User: The target is the bacterial UPF0178 protein Desca_0860.

Target sequence: MLKHTTLKIIVDADACPKSVLTICRELSAEFHRELWTVASFNHNIDSPHHITVGNSSQEADIRVANLTRPGDVVVTQDWGLAAIILAKGAGAISPWGRIFQPETIDFLLEEREIKAKQRRAGGRTKGPRKRSPEDDLRFAQQLRKLLLESAGKNKITEN

Starting binder sequence: SKIEKIKEKKKNVKIKYKITTEKMEKLAQKLLETYLKIKSDKYSEEEKKKFRKIFKKKAKEATKLYKIMDKLVKKNDELEKLL

Modelled complex:
């Protein structure tokens, strides 16, 4: 029988830098959480609990969503998946340190629509910047903040 | 007694929380199903436009349920301090 109340950090690993994975491993140990990684293809990921799905990103999204329980934290850049994770009562954070807030889900959906419209009109969006040590520091700080918020409050679980 | 009334209030908060989390679980599943249709190659752009509207509406609903759950957690914490 598995422990259903053990909280997790779940990483959508297909687009996650190695430095982010290292930080997740360190913080999962510090906060006594299980570290789970989900990838749509066979990568050599140093993870105690690694799930490889088929070549479809849909399979990875489904597995992350189904694995997620209230109080878990999910690392992902996918705004749609983040919205689903928030609806499941879990936290969501990007590899760049952006904590997704339930109050901003509508704004994120609108932002994506605007960028798609600009692309069709021949406009340009900037590609991703090269990751720096400051990006790693920001991610670690924001992940720690999110984990403290999850661990210190919230459960209507016991007398 | 005063303690018994506080325990009764906590019990009611737990019941409301459970009902709300069950609603949220169903909504999260519907969000996932709709999101997968948006990402699929099986649908036209016109059909995906409809799915995006549905997803947005359900996401707003999820935000409302989240706020209810947040209030219930805070209420439970307040009641726990009285015990």
């Amino acid at each position: 029988m598995l422990k259903h109340t053990t909280l997790k950090i779940i990483v959508d690993a297909d687009a996650c830098p190695k430095s982010v994975l290292t930080i997740c491993r360190e913080l999962s140990a510090e906060f006594h959480r299980e570290l789970w990684t989900v990838a749509s293809f066979n990568h050599n990921i140093d993870s105690p609990h690694h799930i490889t799905v088929g070549n479809s990103s849909q399979e990875a999204d489904i597995r992350v969503a189904n694995l997620t329980r209230p109080g878990d934290v999910v690392v992902t850049q996918d705004w749609g998946l983040a919205a689903i994770i928030l609806a499941k009562g879990a936290g969501a954070i990007s590899p760049w340190g952006r904590i997704f807030q339930p109050e901003t889900i509508d704004f994120l959906l609108e932002e994506r629509e605007i960028k798609a419209k600009q692309r069709r009109a021949g406009g340009r969006t900037k590609g991703p910047r090269k990751r720096s040590p400051e990006d790693d520091l920001r991610f670690a700080q924001q992940l720690r903040k999110l984990l403290l918020e999850s661990a210190g409050k919230n459960k209507i679980t016991e007398n | 007694s005063k303690i018994e009334k506080i325990k009764e209030k906590k019990k009611n908060v737990k019941i409301k929380y459970k009902i709300t989390t069950e609603k949220m679980e169903k909504l999260a599943q519907k969000l996932l199903e709709t999101y997968l249709k948006i990402k699929s190659d099986k649908y036209s752009e016109e059909e995906k436009k409809k799915f995006r509207k549905i997803f947005k509406k359900k996401a707003k609903e999820a935000t409302k349920l989240y706020k209810i759950m947040d209030k219930l957690v805070k209420k439970n914490d307040e009641l726990e301090k009285l015990l």

Model: All the structures and binding outcomes discussed here are computed, not measured.

User: Suppose the binder carries L31→I and F55→W. Would it bind more poorly?

Model: Yes, much more poorly, by prediction. On the first helix, position 31 only grazes the target's I84 and A87 either way. On the second, F55 rests against the target's W79, G80, A83, I84 and L109, while tryptophan keeps only G80 and L109. The larger ring may fit badly, though this pair cannot isolate it. The starting design remains the template, the best so far.

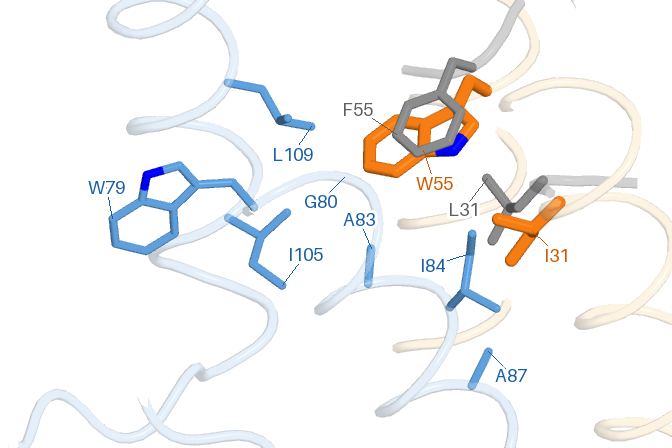
F55→W and L31→I near the target's G80, I84 and L109, with old side chains gray, new ones orange and target residues blue. Here and below, any dashes link polar atoms that lie close in one sampled model; some don't hold up in repeat predictions, and the text doesn't count them.

User: How does the mutant with E25→D and Y35→H stack up against the template?

Model: It is predicted to come out ahead, and becomes the template. Position 25 has no steady target contact before or after. Nearby on the first helix, Y35 hydrogen-bonds to the target's D78. Histidine bonds to both D78 and D61, still packing against G80 and I84. A compact polar ring plausibly suits this acidic spot, although the credit belongs to the pair.

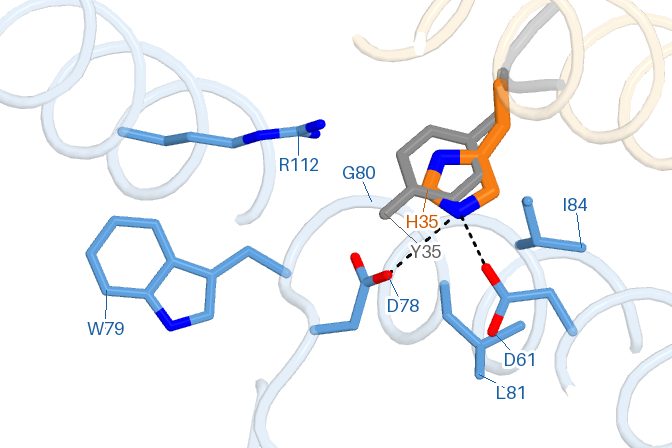
Y35→H beside the target's D61, D78, G80 and I84.

User: Do K14→G and S40→L weaken or strengthen binding?

Model: They sharply weaken predicted binding. The binder's K14 hydrogen-bonds to the backbone of the target's T157, a link that glycine loses. In the binder's loop, leucine packs against the target's Q58, which serine only brushes, but the binder's K39 loses its bond to the target's S57. Glycine may also loosen the first helix, so several causes are possible.

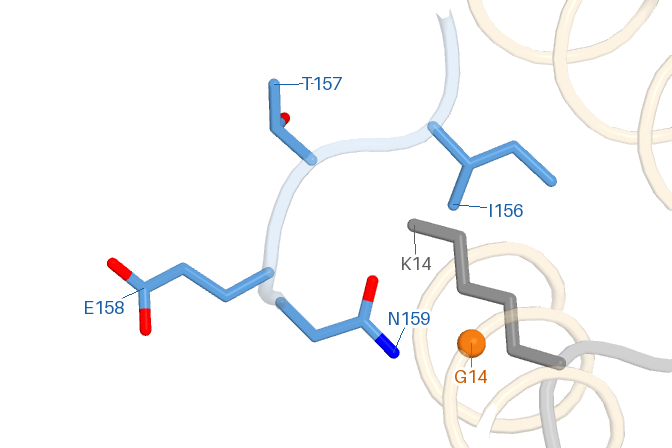
K14→G near the target's I156, T157 and E158.

User: Would H35→K be a step backward?

Model: Yes, modelled binding worsens, and H35 stays. Lysine trades histidine's hydrogen bonds for salt bridges with the target's D61 and D78, while the binder's K39 loses its own bridge to D78. The lysines may compete for these acids, or a flexible chain may fit less well than a ring.

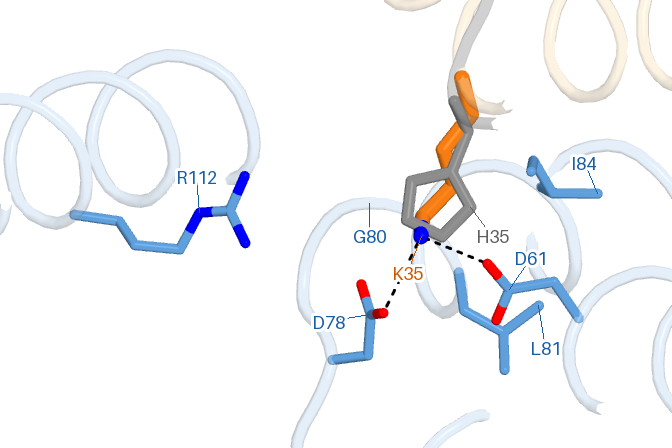
H35→K beside the target's D61, D78 and L81.

User: Would T63→A be a gain or a loss?

Model: A predicted gain, so it joins the template. On the second helix, threonine lies against the target's E103, whereas alanine sits against P102. The binder's A62 now reaches the target's A87, K60 forms a salt bridge with the target's D106, and K14 bonds to the backbone of the target's E158. A small, helix-favoring residue probably lets the helix settle more snugly.

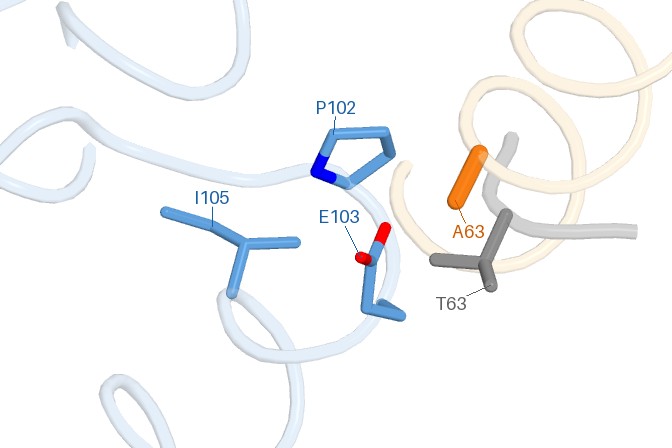
T63→A near the target's P102 and E103.

User: Determine whether binding rises after F55→W alone.

Model: No, it falls steeply in the prediction. Tryptophan keeps the target's G80, A83 and L109 but loses I84. The binder's K60 salt bridge and A62 packing also disappear. This mutant isolates the replacement, and suggests the ring is too bulky for this hydrophobic patch.

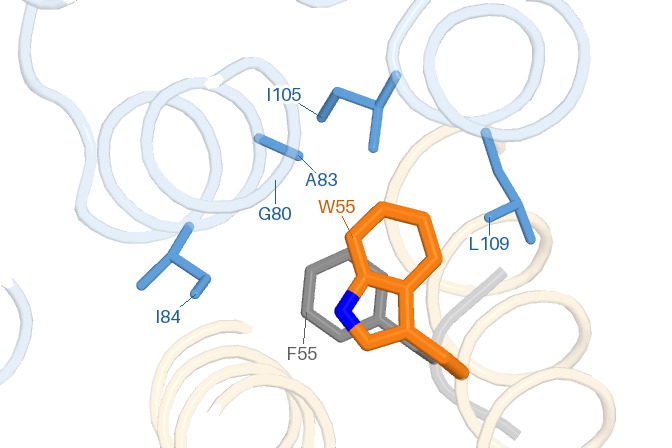
F55→W among the target's G80, A83, I84 and L109.

User: Suppose A62→R is present. Would the binder be poorer?

Model: Yes, far poorer, as computed. Arginine keeps alanine's contact with the target's A87 and adds packing and a backbone hydrogen bond at P102. However, the binder's A63 comes off that proline, K60 loses its salt bridge and K14 its backbone bond. The long side chain seems to gain local contacts by disturbing the wider fit.

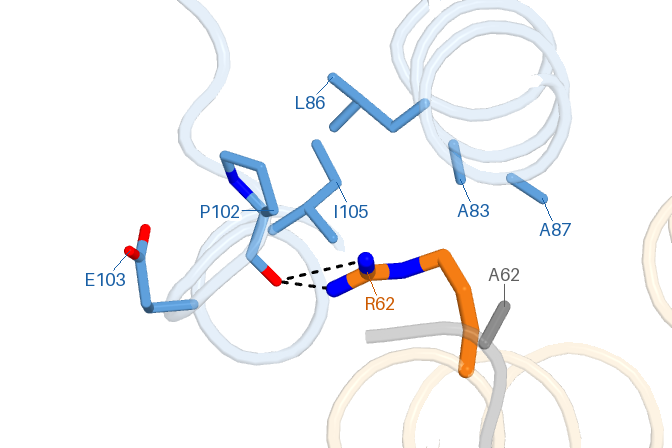
A62→R near the target's A87 and P102.

User: How does the K39→D mutant compare with the template?

Model: It is roughly level in predicted binding, and is not kept. On the first helix, K39 hydrogen-bonds to the target's S57 and forms salt bridges with D61 and D78. Aspartate loses these and puts a negative charge near both acids. The binder's L36 gains a backbone hydrogen bond to the target's Q58, but the contacts don't really explain the tolerance.

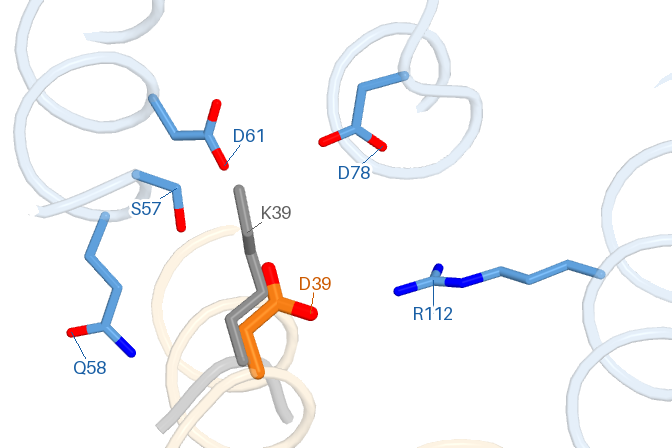
K39→D near the target's S57, D61 and D78.

User: Do A28→V and A63→E strengthen binding or weaken it?

Model: They are expected to weaken it greatly. Valine on the first helix still meets the target's A87 and K88, and glutamate on the second still meets P102. Yet the binder's A62 and Y66 lose the target's A87 and L86, respectively. Either larger side chain could be pushing the surfaces apart, and glutamate may also be repelled by the target's E103.

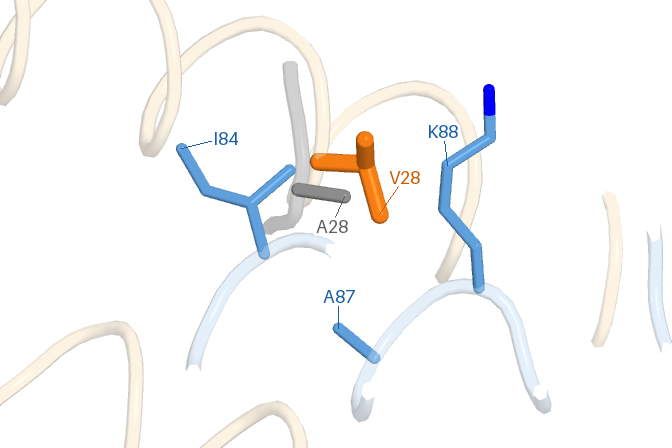
A28→V against the target's A87 and K88.

User: Would S40→A with D70→A set the binder back?

Model: No, predicted binding stands about still, and the template is unchanged. Loop position 40 skims the target's Q58 either way. On the second helix, alanine removes D70's salt bridge with the target's K153, which therefore looks dispensable, at least in this pairing.

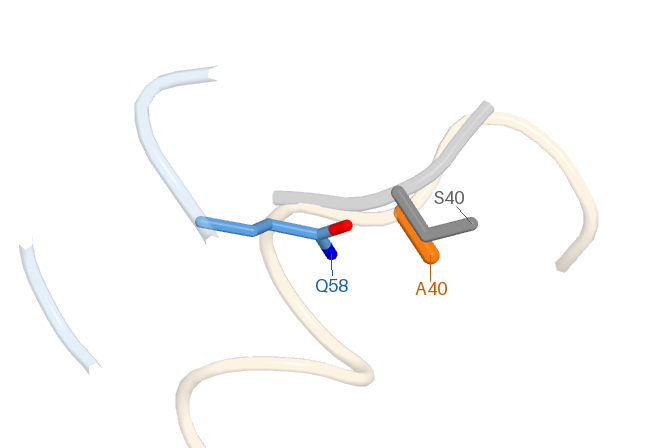
S40→A beside the target's Q58.

User: Would Y66→F with D70→A be a gain or a loss?

Model: A loss, according to the model. Phenylalanine keeps tyrosine's packing on the target's L86 and P102 and adds A87, but lacks the hydroxyl that bonds to K153. With D70 also replaced, both polar links to that target lysine vanish. Since D70→A is tolerated alongside S40→A, the hydroxyl may matter, either by itself or as the remaining link.

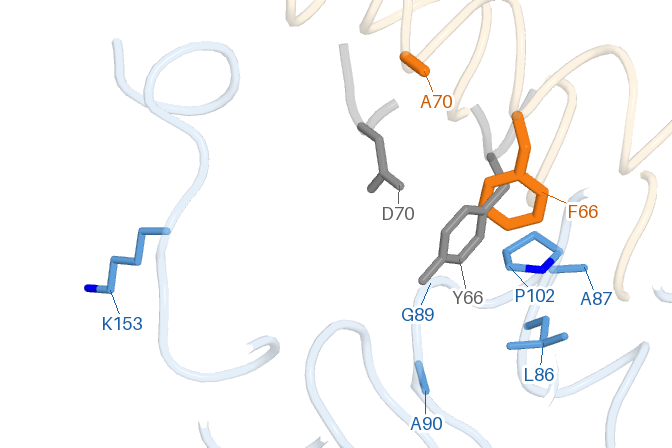
Y66→F and D70→A near the target's L86, P102 and K153.

User: Determine whether binding rises after Y17→I and M69→D.

Model: No, predicted binding falls. On the first helix, Y17 lies against the target's I156 and T157, and isoleucine holds neither. On the second, M69 packs against the target's G89, while aspartate merely brushes K153. The binder's K14 also loses its backbone bond. Lost packing at either position could account for the decline.

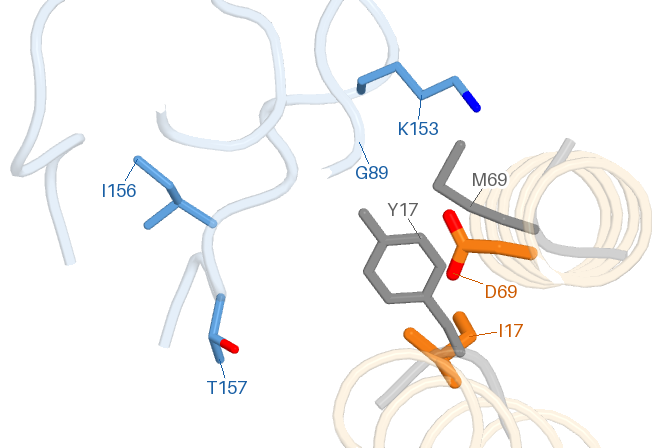
Y17→I and M69→D near the target's G89, K153, I156 and T157.

User: Suppose the replacements are Y17→F and L72→K. Would binding be poorer?

Model: No, it is predicted to be about as good, and neither is carried forward. Phenylalanine preserves the packing against the target's I156 and T157, suggesting that the ring matters more than the hydroxyl here. Position 72, on the second helix, hardly meets the target's I156 as leucine or lysine.

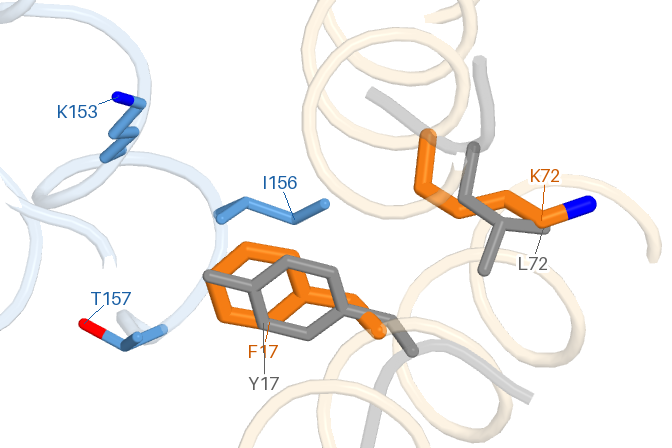
Y17→F and L72→K near the target's I156 and T157.

User: How does the mutant with E45→Y and F55→L stack up?

Model: It falls far behind the template in computed binding. Early in the second helix, tyrosine packs against the target's R120, which glutamate only grazes. Leucine at 55 loses the target's A83 and I84 and just skims W79, G80 and L109. It probably underfills the patch, though E45→Y may share the blame.

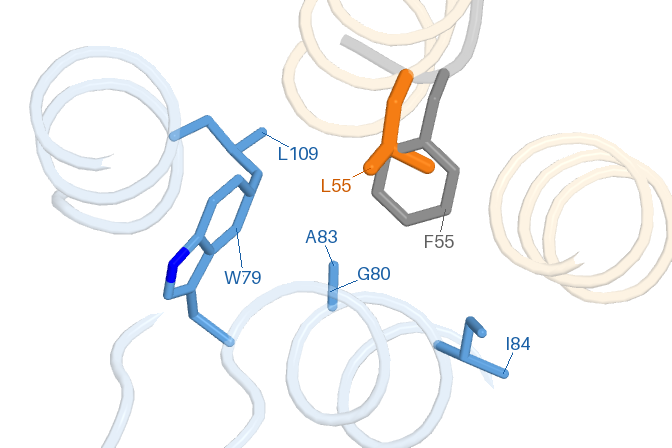
F55→L among the target's G80, A83, I84 and L109.

User: Do K60→I and K67→A weaken or strengthen binding?

Model: Neither, as predicted binding holds steady, and the template stays. Isoleucine still packs against the target's D106 but cannot form lysine's salt bridge, and alanine gives up K67's contact with the target's E103. These second-helix charges appear to contribute little.

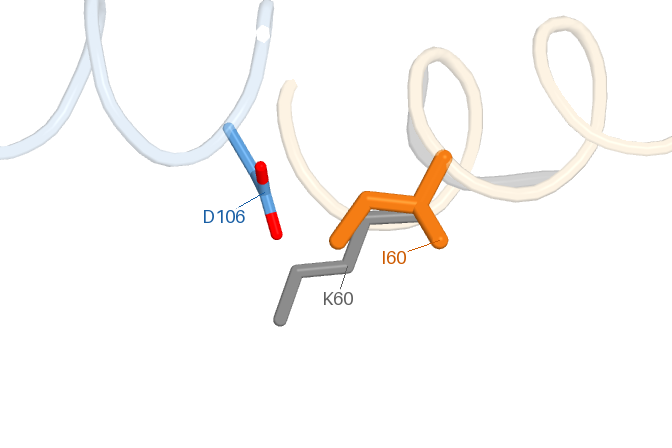
K60→I beside the target's D106.

User: Which design is best overall, and what does this target want?

Model: The best carries E25→D, Y35→H and T63→A. It is predicted to bind far better than the starting design, with a confidently modelled interface.

Final binder sequence: SKIEKIKEKKKNVKIKYKITTEKMDKLAQKLLETHLKIKSDKYSEEEKKKFRKIFKKKAKEAAKLYKIMDKLVKKNDELEKLL

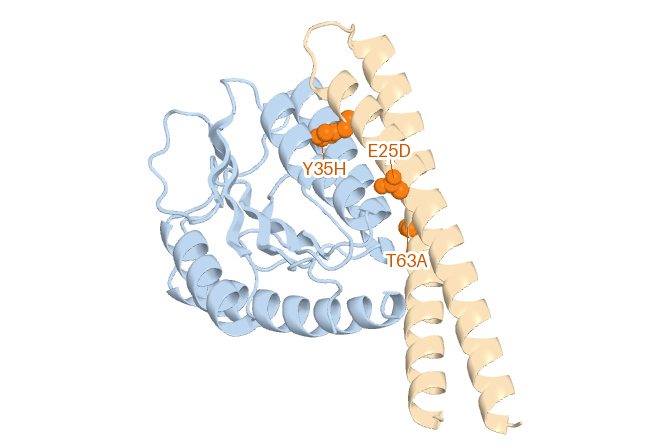
The final complex, with the target pale blue, the binder pale orange and side chains that differ from the start as orange spheres.

The predictions favor a close fit against the target's helical surface from G80 to A87. Binder position 55 suits phenylalanine, with L32 also covering the target's I84. Position 35 prefers histidine to lysine beside the target's D61 and D78. Alanine suits 62 and 63, facing the target's A87 and P102, and probably 28 as well.

Toward the target's C-terminal end, evidence from paired replacements favors keeping the binder's K14, an aromatic ring at 17, tyrosine at 66 and methionine at 69. The salt bridges from binder positions 39, 60 and 70 appear more negotiable.

The predictions argue against resizing F55, adding bulk at the close-fitting alanines, or removing both polar links to the target's K153. An extra salt bridge or hydrogen bond is unlikely to help if it disturbs the surrounding fit.